The target is the BTB and Kelch protein of Ancylostoma duodenale, possibly a single domain of it.

Target sequence: MLDADNALGLRAQFLSLDCRSAVVEVERFIERNFVPISCTEKFLELSLEDVVELLSKDQLHVISEEEVFNAAMRWVEHLPERTKVLER

Starting nanobody (VHH), numbered sequentially along the chain: QVQLVESGGGLVQAGGSLRLSCAASGSISGALWTGWYRQAPGKQRELVAAIFATGRKFYADSVKGRFTISRDNAKNTVYLQMNSLKPGDTAVYYCNLIEVEGRYYDSYWGQGTQVTVSS

Predicted starting complex, target first:
């Protein structure tokens, strides 16, 4: 069953299998459930390229544009800030 | 290491316009996003507008329809066009740039430019 915790993993799996119809269904789920998906550990594990692709989608179901910005900030802030690490 | 310098602030009457510029010392084409924050006396710094790597733009509700963010990658500059200014827009405006490289991010801030809107 597709849910917020498995959607990103299943998308990667279906892409590797070249199952286009399954990818479309998973991407629709991600778009409709963007906010809870953006709060998962799987979201934080995405590459920069995947995050940029996901956050550029026109069809994300959010209450406001700031929810997309906040998701991007959560993803960034799970990484260490380079200048603060070097200051030690 | 990127240095950011804001300019274009000043004193303007309500209803007027200003254009803020944020010049970067290095390329901004790889930035995940760039944006403008503002801080009025006695208040917390708040997001005003941001532009994402793909060109997607975000605006605070209080400035929608009045402010426009843009960038010129060739000049390494981000702009904030502020129209229909109100006394409540009075604040120091700060430019922010976020880059991600490898497993690290960098967050750069300018020193700010004062905008004062008189009635």
């Amino acid at each position: 069953m597709l849910d917020a915790d498995n959607a990103l993993g299943l998308r990667a799996q279906f892409l590797s299998l070249d199952c286009r119809s399954a990818v479309v269904e998973v991407e629709r789920f991600i778009e409709r459930n963007f906010v809870p998906i953006s709060c998962t550990e799987k979201f934080l594990e995405l590459s920069l390229e995947d995050v940029v692709e996901l956050l550029s989608k026109d069809q994300l179901h959010v209450i406001s544009e700031e929810e997309v910005f906040n998701a991007a900030m959560r993803w960034v802030e799970h990484l260490p800030e380079r200048t603060k690490v070097l200051e030690r | 290491q990127v240095q950011l310098v804001e300019s274009g602030g000043g004193l303007v009457q309500a209803g007027g316009s200003l254009r803020l510029s944020c010049a970067a010392s290095g390329s901004i084409s790889g930035a995940l996003w760039t944006g403008w924050y503002r801080q009025a006396p006695g208040k917390q710094r708040e997001l005003v507008a941001a532009i994402f790597a793909t060109g997607r733009k975000f605006y605070a509700d209080s400035v929608k329809g009045r402010f426009t963010i843009s960038r010129d990658n060739a000049k390494n500059t981000v702009y904030l066009q502020m129209n229909s200014l109100k006394p409540g827009d009075t604040a120091v405006y700060y430019c922010n740039l976020i880059e991600v490289e490898g497993r690290y991010y960098d967050s750069y801030w300018g020193q700010g430019t004062q905008v004062t809107v008189s009635s």

All structures and binding effects described here were computed, and none was measured.

## Variant 1: Y105S

In the starting design, which served as the first template, CDR3 residue Y105 lay against target V76, L79, P80 and E81, and its backbone formed hydrogen bonds with the backbone of P80 and R82. With serine there, the predicted effect was strongly negative, and the template was kept.

The calculation could not place the variant reliably on the target. Serine can make the same backbone bonds in principle, so the loss suggested that CDR3 also needed a substantial side chain to hold it against this target loop.

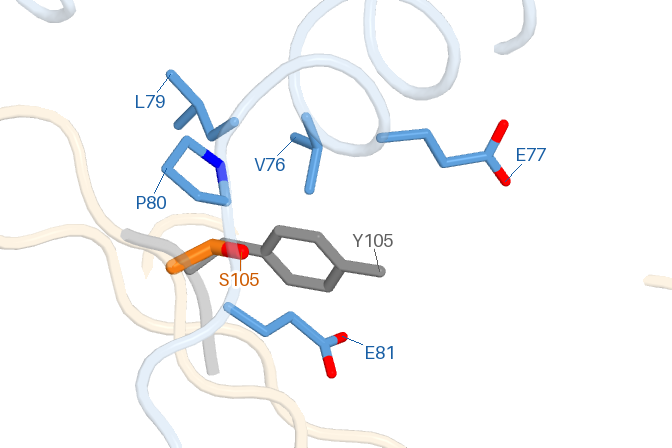
Y105S near target V76, E77, L79, P80 and E81, with the old side chain in gray, the new one in orange and target residues in blue. Here and below, any dashes link polar atoms that lie close in one sampled model; the description keeps to bonds found in a majority of the models.

## Variant 2: L32F

L32, in CDR1, had touched target W75. Changing it to phenylalanine improved the modelled interface, and this variant became the template.

F32 kept the contact with W75 and also reached target L48, V52, A72 and V76. These helical residues form a hydrophobic patch, which the broad aromatic ring probably covered more completely than leucine had.

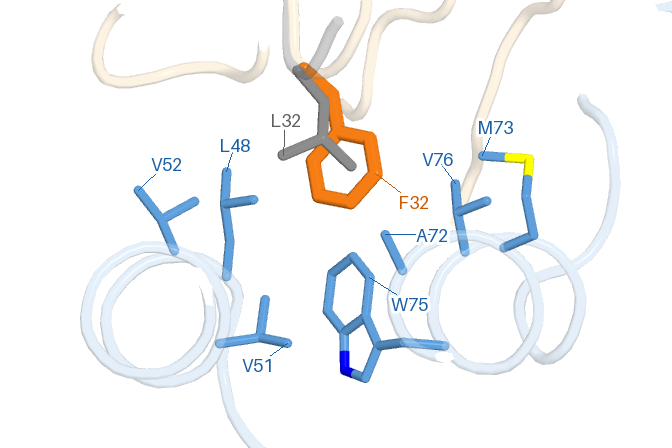
L32F with target L48, V51, V52, A72, M73, W75 and V76.

## Variant 3: E101D

CDR3 residue E101 rested against target R82 and formed a salt bridge with it. Predicted binding was essentially unchanged with aspartate, so the edit was not carried forward.

D101 preserved the salt bridge but lost the accompanying packing. The extra methylene of glutamate apparently contributed little.

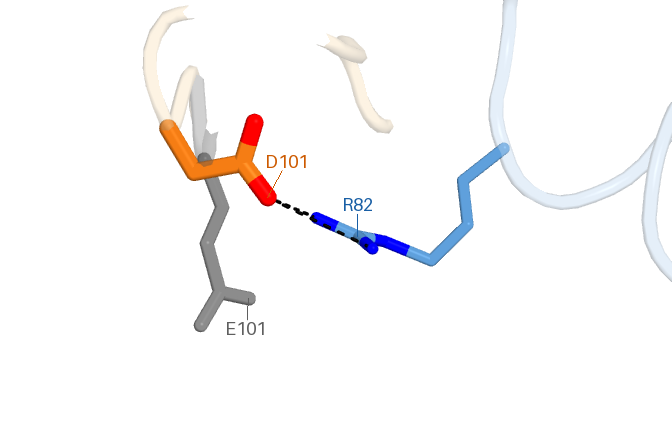
E101D beside target R82.

## Variant 4: F58P

The ring of F58, in CDR2, contacted target E65 and V68. Proline at this position was disfavored by the calculation, and the template stayed as it was.

P58 touched only E65. The lost hydrophobic contact with V68 was a likely cost. Proline also restricts the backbone and lacks an amide hydrogen, which may have disturbed the binder strand.

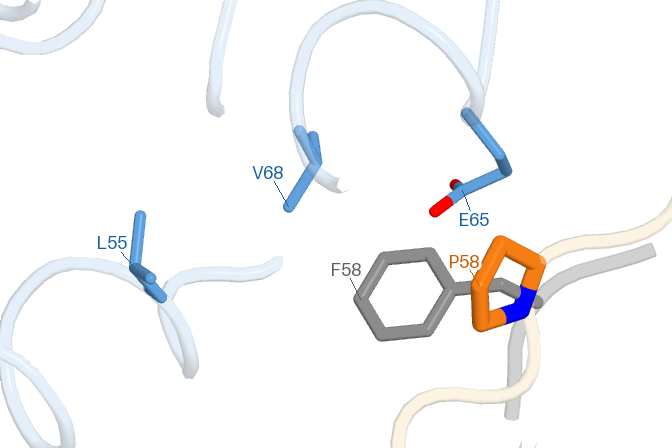
F58P with target L55, E65 and V68.

## Variant 5: F32E

Binder F32 covered the patch formed by target L48, V52, A72, W75 and V76. Its replacement by glutamate was predicted to destabilize the complex and was dropped.

E32 retained only the contact with L48. Neighboring binder W33 picked up target A72 and V76, while binder T54 lost target S56. A carboxylate is costly to bury among nonpolar side chains, and the new W33 contacts evidently did not make up for the missing ring.

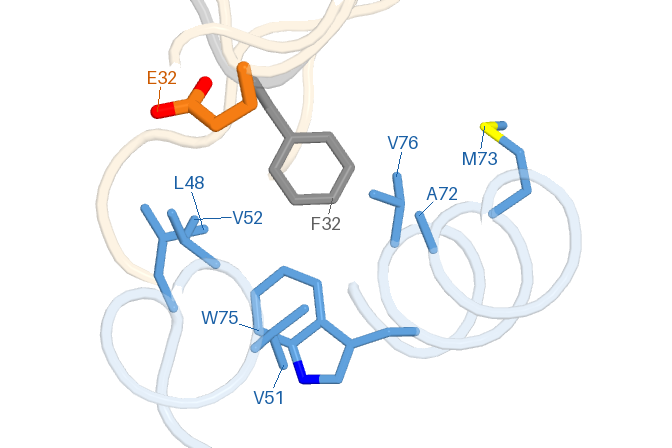
F32E with target L48, V51, V52, A72, M73, W75 and V76.

## Variant 6: F32T/Y105F

These edits changed both F32, on the target's hydrophobic patch, and Y105, against target V76 and L79 through E81. Predicted binding was sharply reduced, and neither edit was retained.

No dependable model of the complex emerged. Threonine is much smaller and more polar than the ring it replaced in CDR1, while phenylalanine lacks the tyrosine hydroxyl in CDR3. Either change could have contributed, and this variant did not separate them.

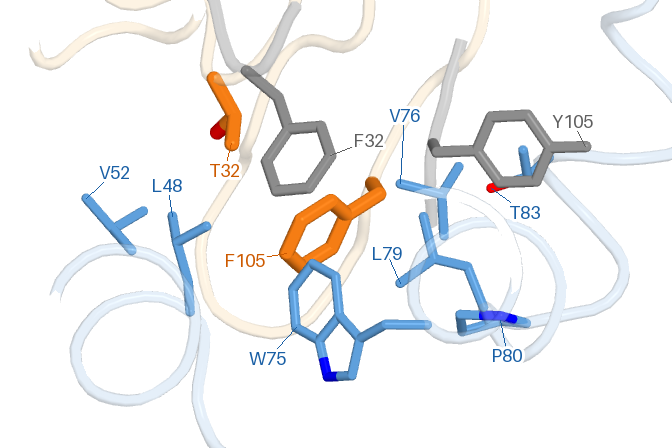
F32T/Y105F with target L48, V52, W75, V76, L79, P80 and T83.

## Variant 7: F58E

Binder F58, which lay against target E65 and V68, was changed to glutamate. The modelled interface deteriorated severely, leaving the template in place.

The binding orientation became uncertain, so no new contacts could be assigned. The edit removed a ring and introduced a negative charge near target E65 and E66. Charge repulsion could explain why it fared worse than proline at the same position.

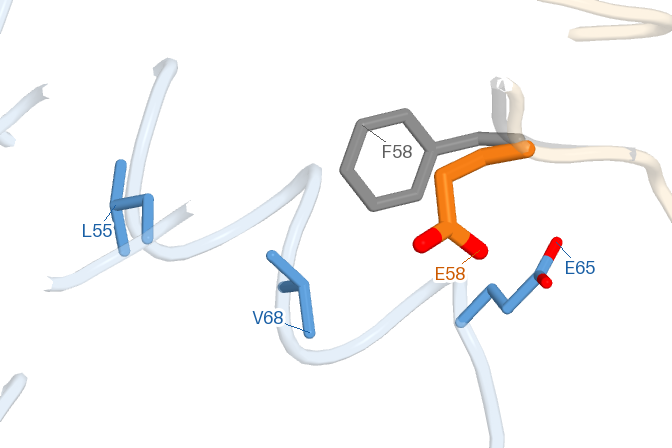
F58E, laid onto the earlier design's pose, with target L55, E65 and V68.

## Variant 8: I98M/Y105E

In the template's CDR3, I98 touched target M73, and Y105 contacted target V76 and the loop from L79 to R82. The pair of edits was strongly disfavored by the calculation and was discarded.

The variant had no trustworthy bound arrangement. Glutamate at 105 would sit near target E77 and E81, making repulsion plausible. The effect of the more flexible methionine at 98 could not be judged separately.

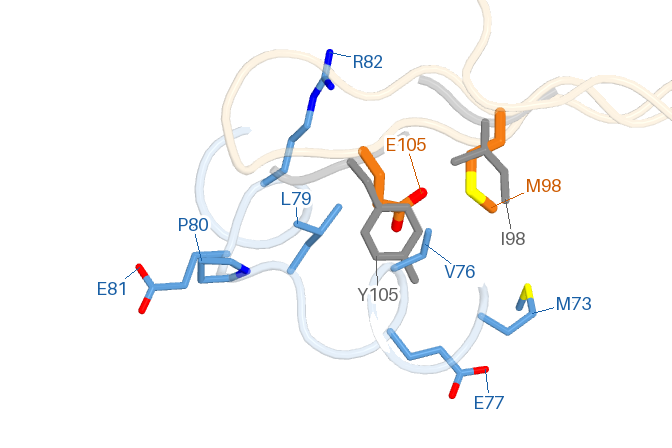
I98M/Y105E with target M73, V76, E77, L79, P80, E81 and R82.

## Variant 9: F52Y/D106S

Binder F52, in CDR2, contacted target V52 and L55, while D106, in CDR3, lay against target R82 and formed a salt bridge with it. Together the edits had a negative predicted effect, and the template was kept.

Y52 shifted to target V68 and F69 and formed a hydrogen bond with the F69 backbone. S106 only grazed target R82 and T83. Elsewhere, binder T54 gained target L55, but binder E101 lost its packing against R82 and Y104 lost target V85. The missing salt bridge, the displaced ring or both may have outweighed the new hydrogen bond.

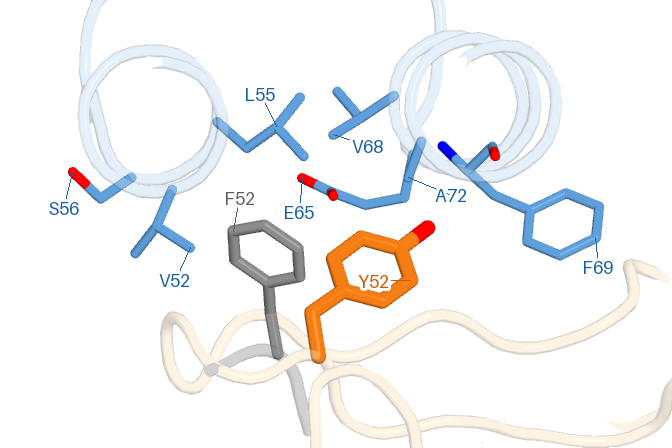
F52Y with target V52, L55, S56, E65, V68, F69 and A72.

## Variant 10: Y105L

Binder Y105, whose ring met target V76, L79, P80 and E81, was replaced by leucine. This was predicted to destabilize the complex greatly, and the edit was not adopted.

The calculation did not settle on a credible pose. Since serine had behaved similarly, neither a small polar group nor a medium-sized hydrophobic one seemed sufficient. The position might require greater reach, a polar tip or both.

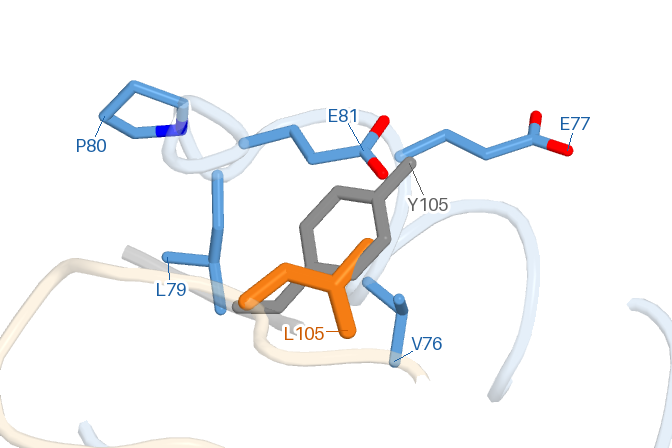
Y105L with target V76, E77, L79, P80 and E81.

## Variant 11: Y104K

CDR3 residue Y104 touched target P80, R82 and V85. Lysine left predicted binding about where it had been, and the template did not change.

K104 contacted only R82. Binder E101 exchanged its salt bridge and packing with R82 for a backbone hydrogen bond to the same residue. The ring at 104 therefore appeared much more dispensable than the side chain next to it at 105.

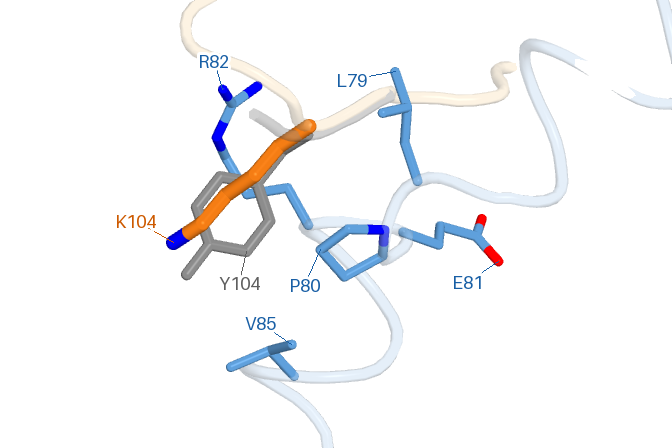
Y104K with target L79, P80, E81, R82 and V85.

## Variant 12: R103G/Y105R

In CDR3, R103 only brushed target L79 and P80, whereas Y105 lay against target V76, L79, P80 and E81. The predicted effect of the pair was positive, and both edits entered the template.

G103 remained marginal to the interface. R105 kept the backbone hydrogen bonds with target P80 and R82 and contacted V76, E77 and E81. It also formed hydrogen bonds to the backbone of E77 and L79, and a salt bridge with E81. Binder R56 gained target F69, and binder E101 traded packing against R82 for a backbone hydrogen bond.

Arginine is long and ends in a polar group, like tyrosine, and its positive charge suits exposed carbonyls and nearby glutamates. That made it a plausible source of the gain, although glycine may have helped the loop turn and neither edit was tested alone.

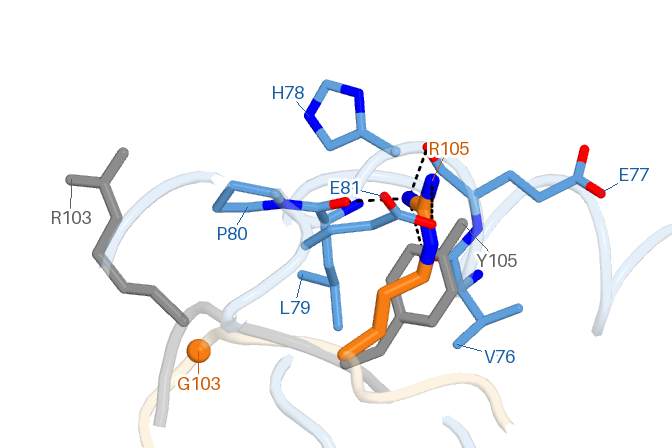
R103G/Y105R with target V76, E77, H78, L79, P80 and E81.

## Variant 13: F52L

In the new template, binder F52 contacted target V52, L55, F69 and A72. Leucine was predicted to stabilize the complex and was carried forward.

L52 itself touched only F69 and A72, but binder F32 gained target V52 and L55, and binder T54 also gained L55. The smaller hydrophobic side chain probably let its neighbors settle closer to the helix. Such crowding would also be consistent with the earlier result for the bulkier tyrosine, though that variant had carried a second edit.

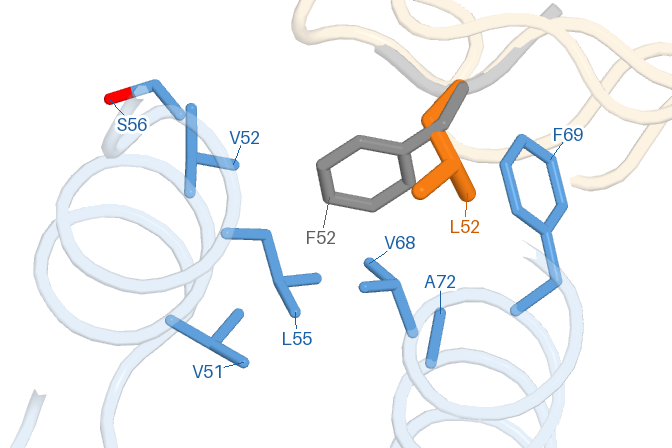
F52L with target V51, V52, L55, S56, V68, F69 and A72.

## Variant 14: F58Y

Binder F58 now lay against target E66 and F69. With tyrosine, the modelled interface neither improved nor deteriorated appreciably, so phenylalanine stayed.

Y58 made the same contacts. Taken with the proline and glutamate variants, this suggested that the aromatic ring mattered and an added hydroxyl was merely tolerated.

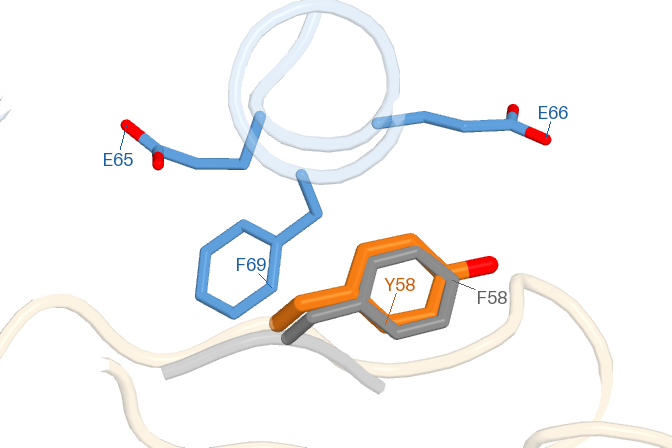
F58Y with target E65, E66 and F69.

## Variant 15: R56L

Binder R56, in CDR2, formed hydrogen bonds to the backbone of target L55 and K57, made a salt bridge with E65, and lay along V68 and F69. Leucine greatly reduced predicted binding and was not kept.

L56 touched target E65 and V68 but made none of the polar interactions, and binder F32 lost target L55. Arginine had apparently tied together the carbonyls at a helix end and a nearby acid, which a purely hydrophobic side chain cannot do.

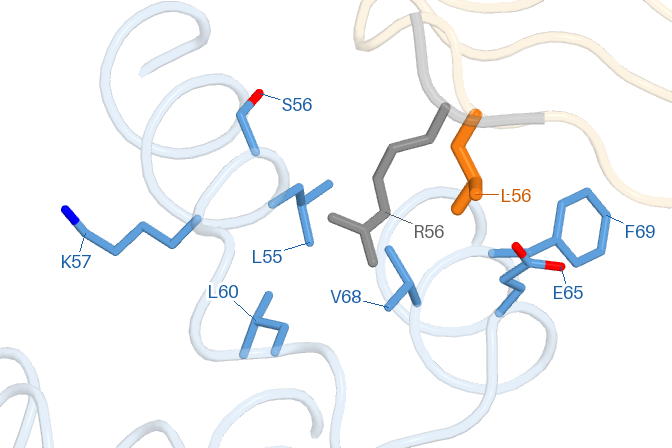
R56L with target L55, S56, K57, L60, E65, V68 and F69.

## Variant 16: T54V/F58Y

In CDR2, T54 contacted target V52, L55 and S56, and F58 contacted target E66 and F69. The calculation showed no clear preference for the edited pair, and the template was retained.

V54 and Y58 kept the same partners, although binder F32 lost target V52. Because F58Y alone had been neutral, valine was probably close to neutral too. It resembles threonine in shape, so the hydroxyl at 54 seemed unimportant.

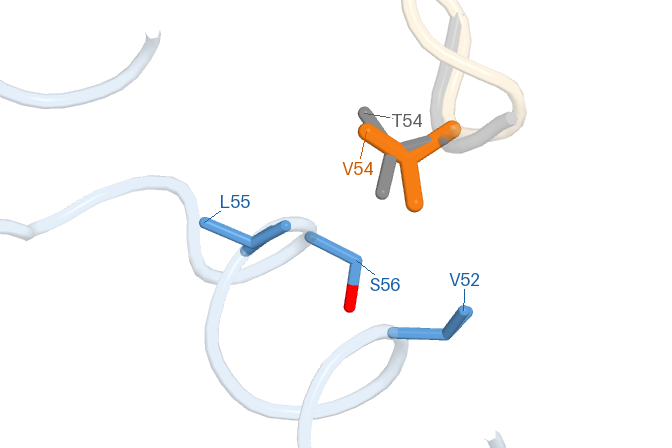
T54V with target V52, L55 and S56.

## Variant 17: K57F/G103I

Binder K57, in CDR2, made only glancing contact with target E65 and F69, as did CDR3 residue G103 with target L79 and P80. Predicted binding was roughly unchanged by the two edits, and neither was taken up.

F57 and I103 stayed just as peripheral, and binder F32 lost target L55. The added hydrophobic bulk apparently found little surface to bury. Tolerance of isoleucine also suggested that glycine was not essential at 103.

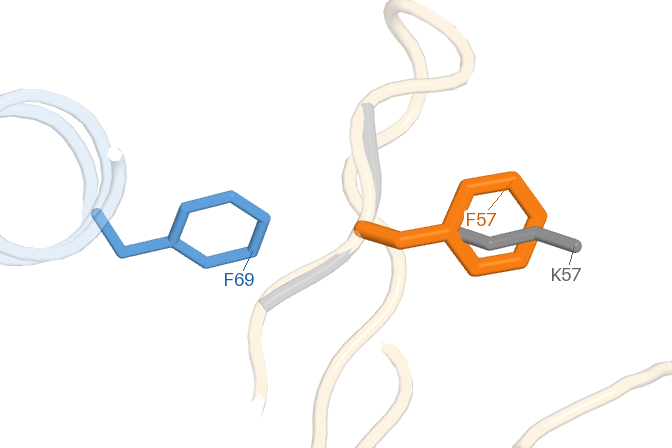
K57F near target F69.

## What the predictions favor

The best design overall was variant 13, which carried L32F/F52L/R103G/Y105R. Its predicted binding was greatly improved over the start, and its interface was modelled with confidence.

Final sequence: QVQLVESGGGLVQAGGSLRLSCAASGSISGAFWTGWYRQAPGKQRELVAAILATGRKFYADSVKGRFTISRDNAKNTVYLQMNSLKPGDTAVYYCNLIEVEGGYRDSYWGQGTQVTVSS

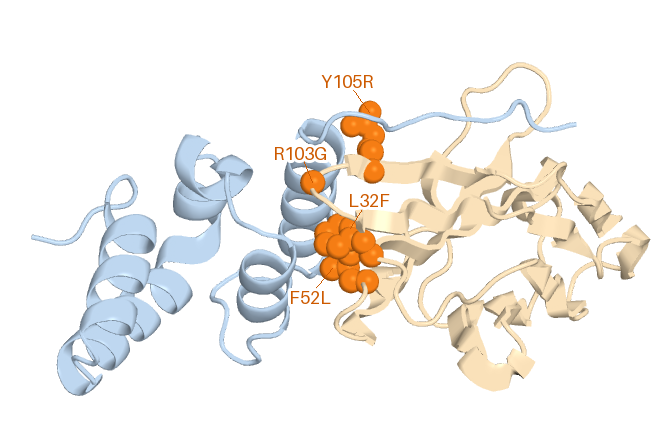
The final complex, with the target in pale blue, the binder in pale orange and side chains that differ from the start as orange spheres.

The predictions favored a hydrophobic center with an arginine on either side. Binder position 32 did best with a large nonpolar ring, covering target L48, V52, L55, A72, W75 and V76. Beside it, leucine was preferred to phenylalanine at 52, and either phenylalanine or tyrosine suited 58, against target E66 and F69. Binder W33, A50, I98 and V100 completed the hydrophobic surface, though their individual roles were not tested.

On one side, binder R56 engaged target E65 and the backbone of L55 and K57. On the other, position 105 favored a long side chain with a polar tip. Arginine there, introduced together with G103, bonded to the backbone of target E77 and L79, although its salt bridge with E81 was absent from the final model. Binder D106 paired with target R82 and appeared worth keeping, but was only changed alongside another edit. Binder positions 54, 57, 101, 103 and 104 tolerated the substitutions tried in the neutral variants.

The calculations argued against glutamate at binder 32 or 58, proline at 58, leucine at 56, and serine or leucine at 105. An acid at 105 was also suspect, on the weaker evidence of a double edit.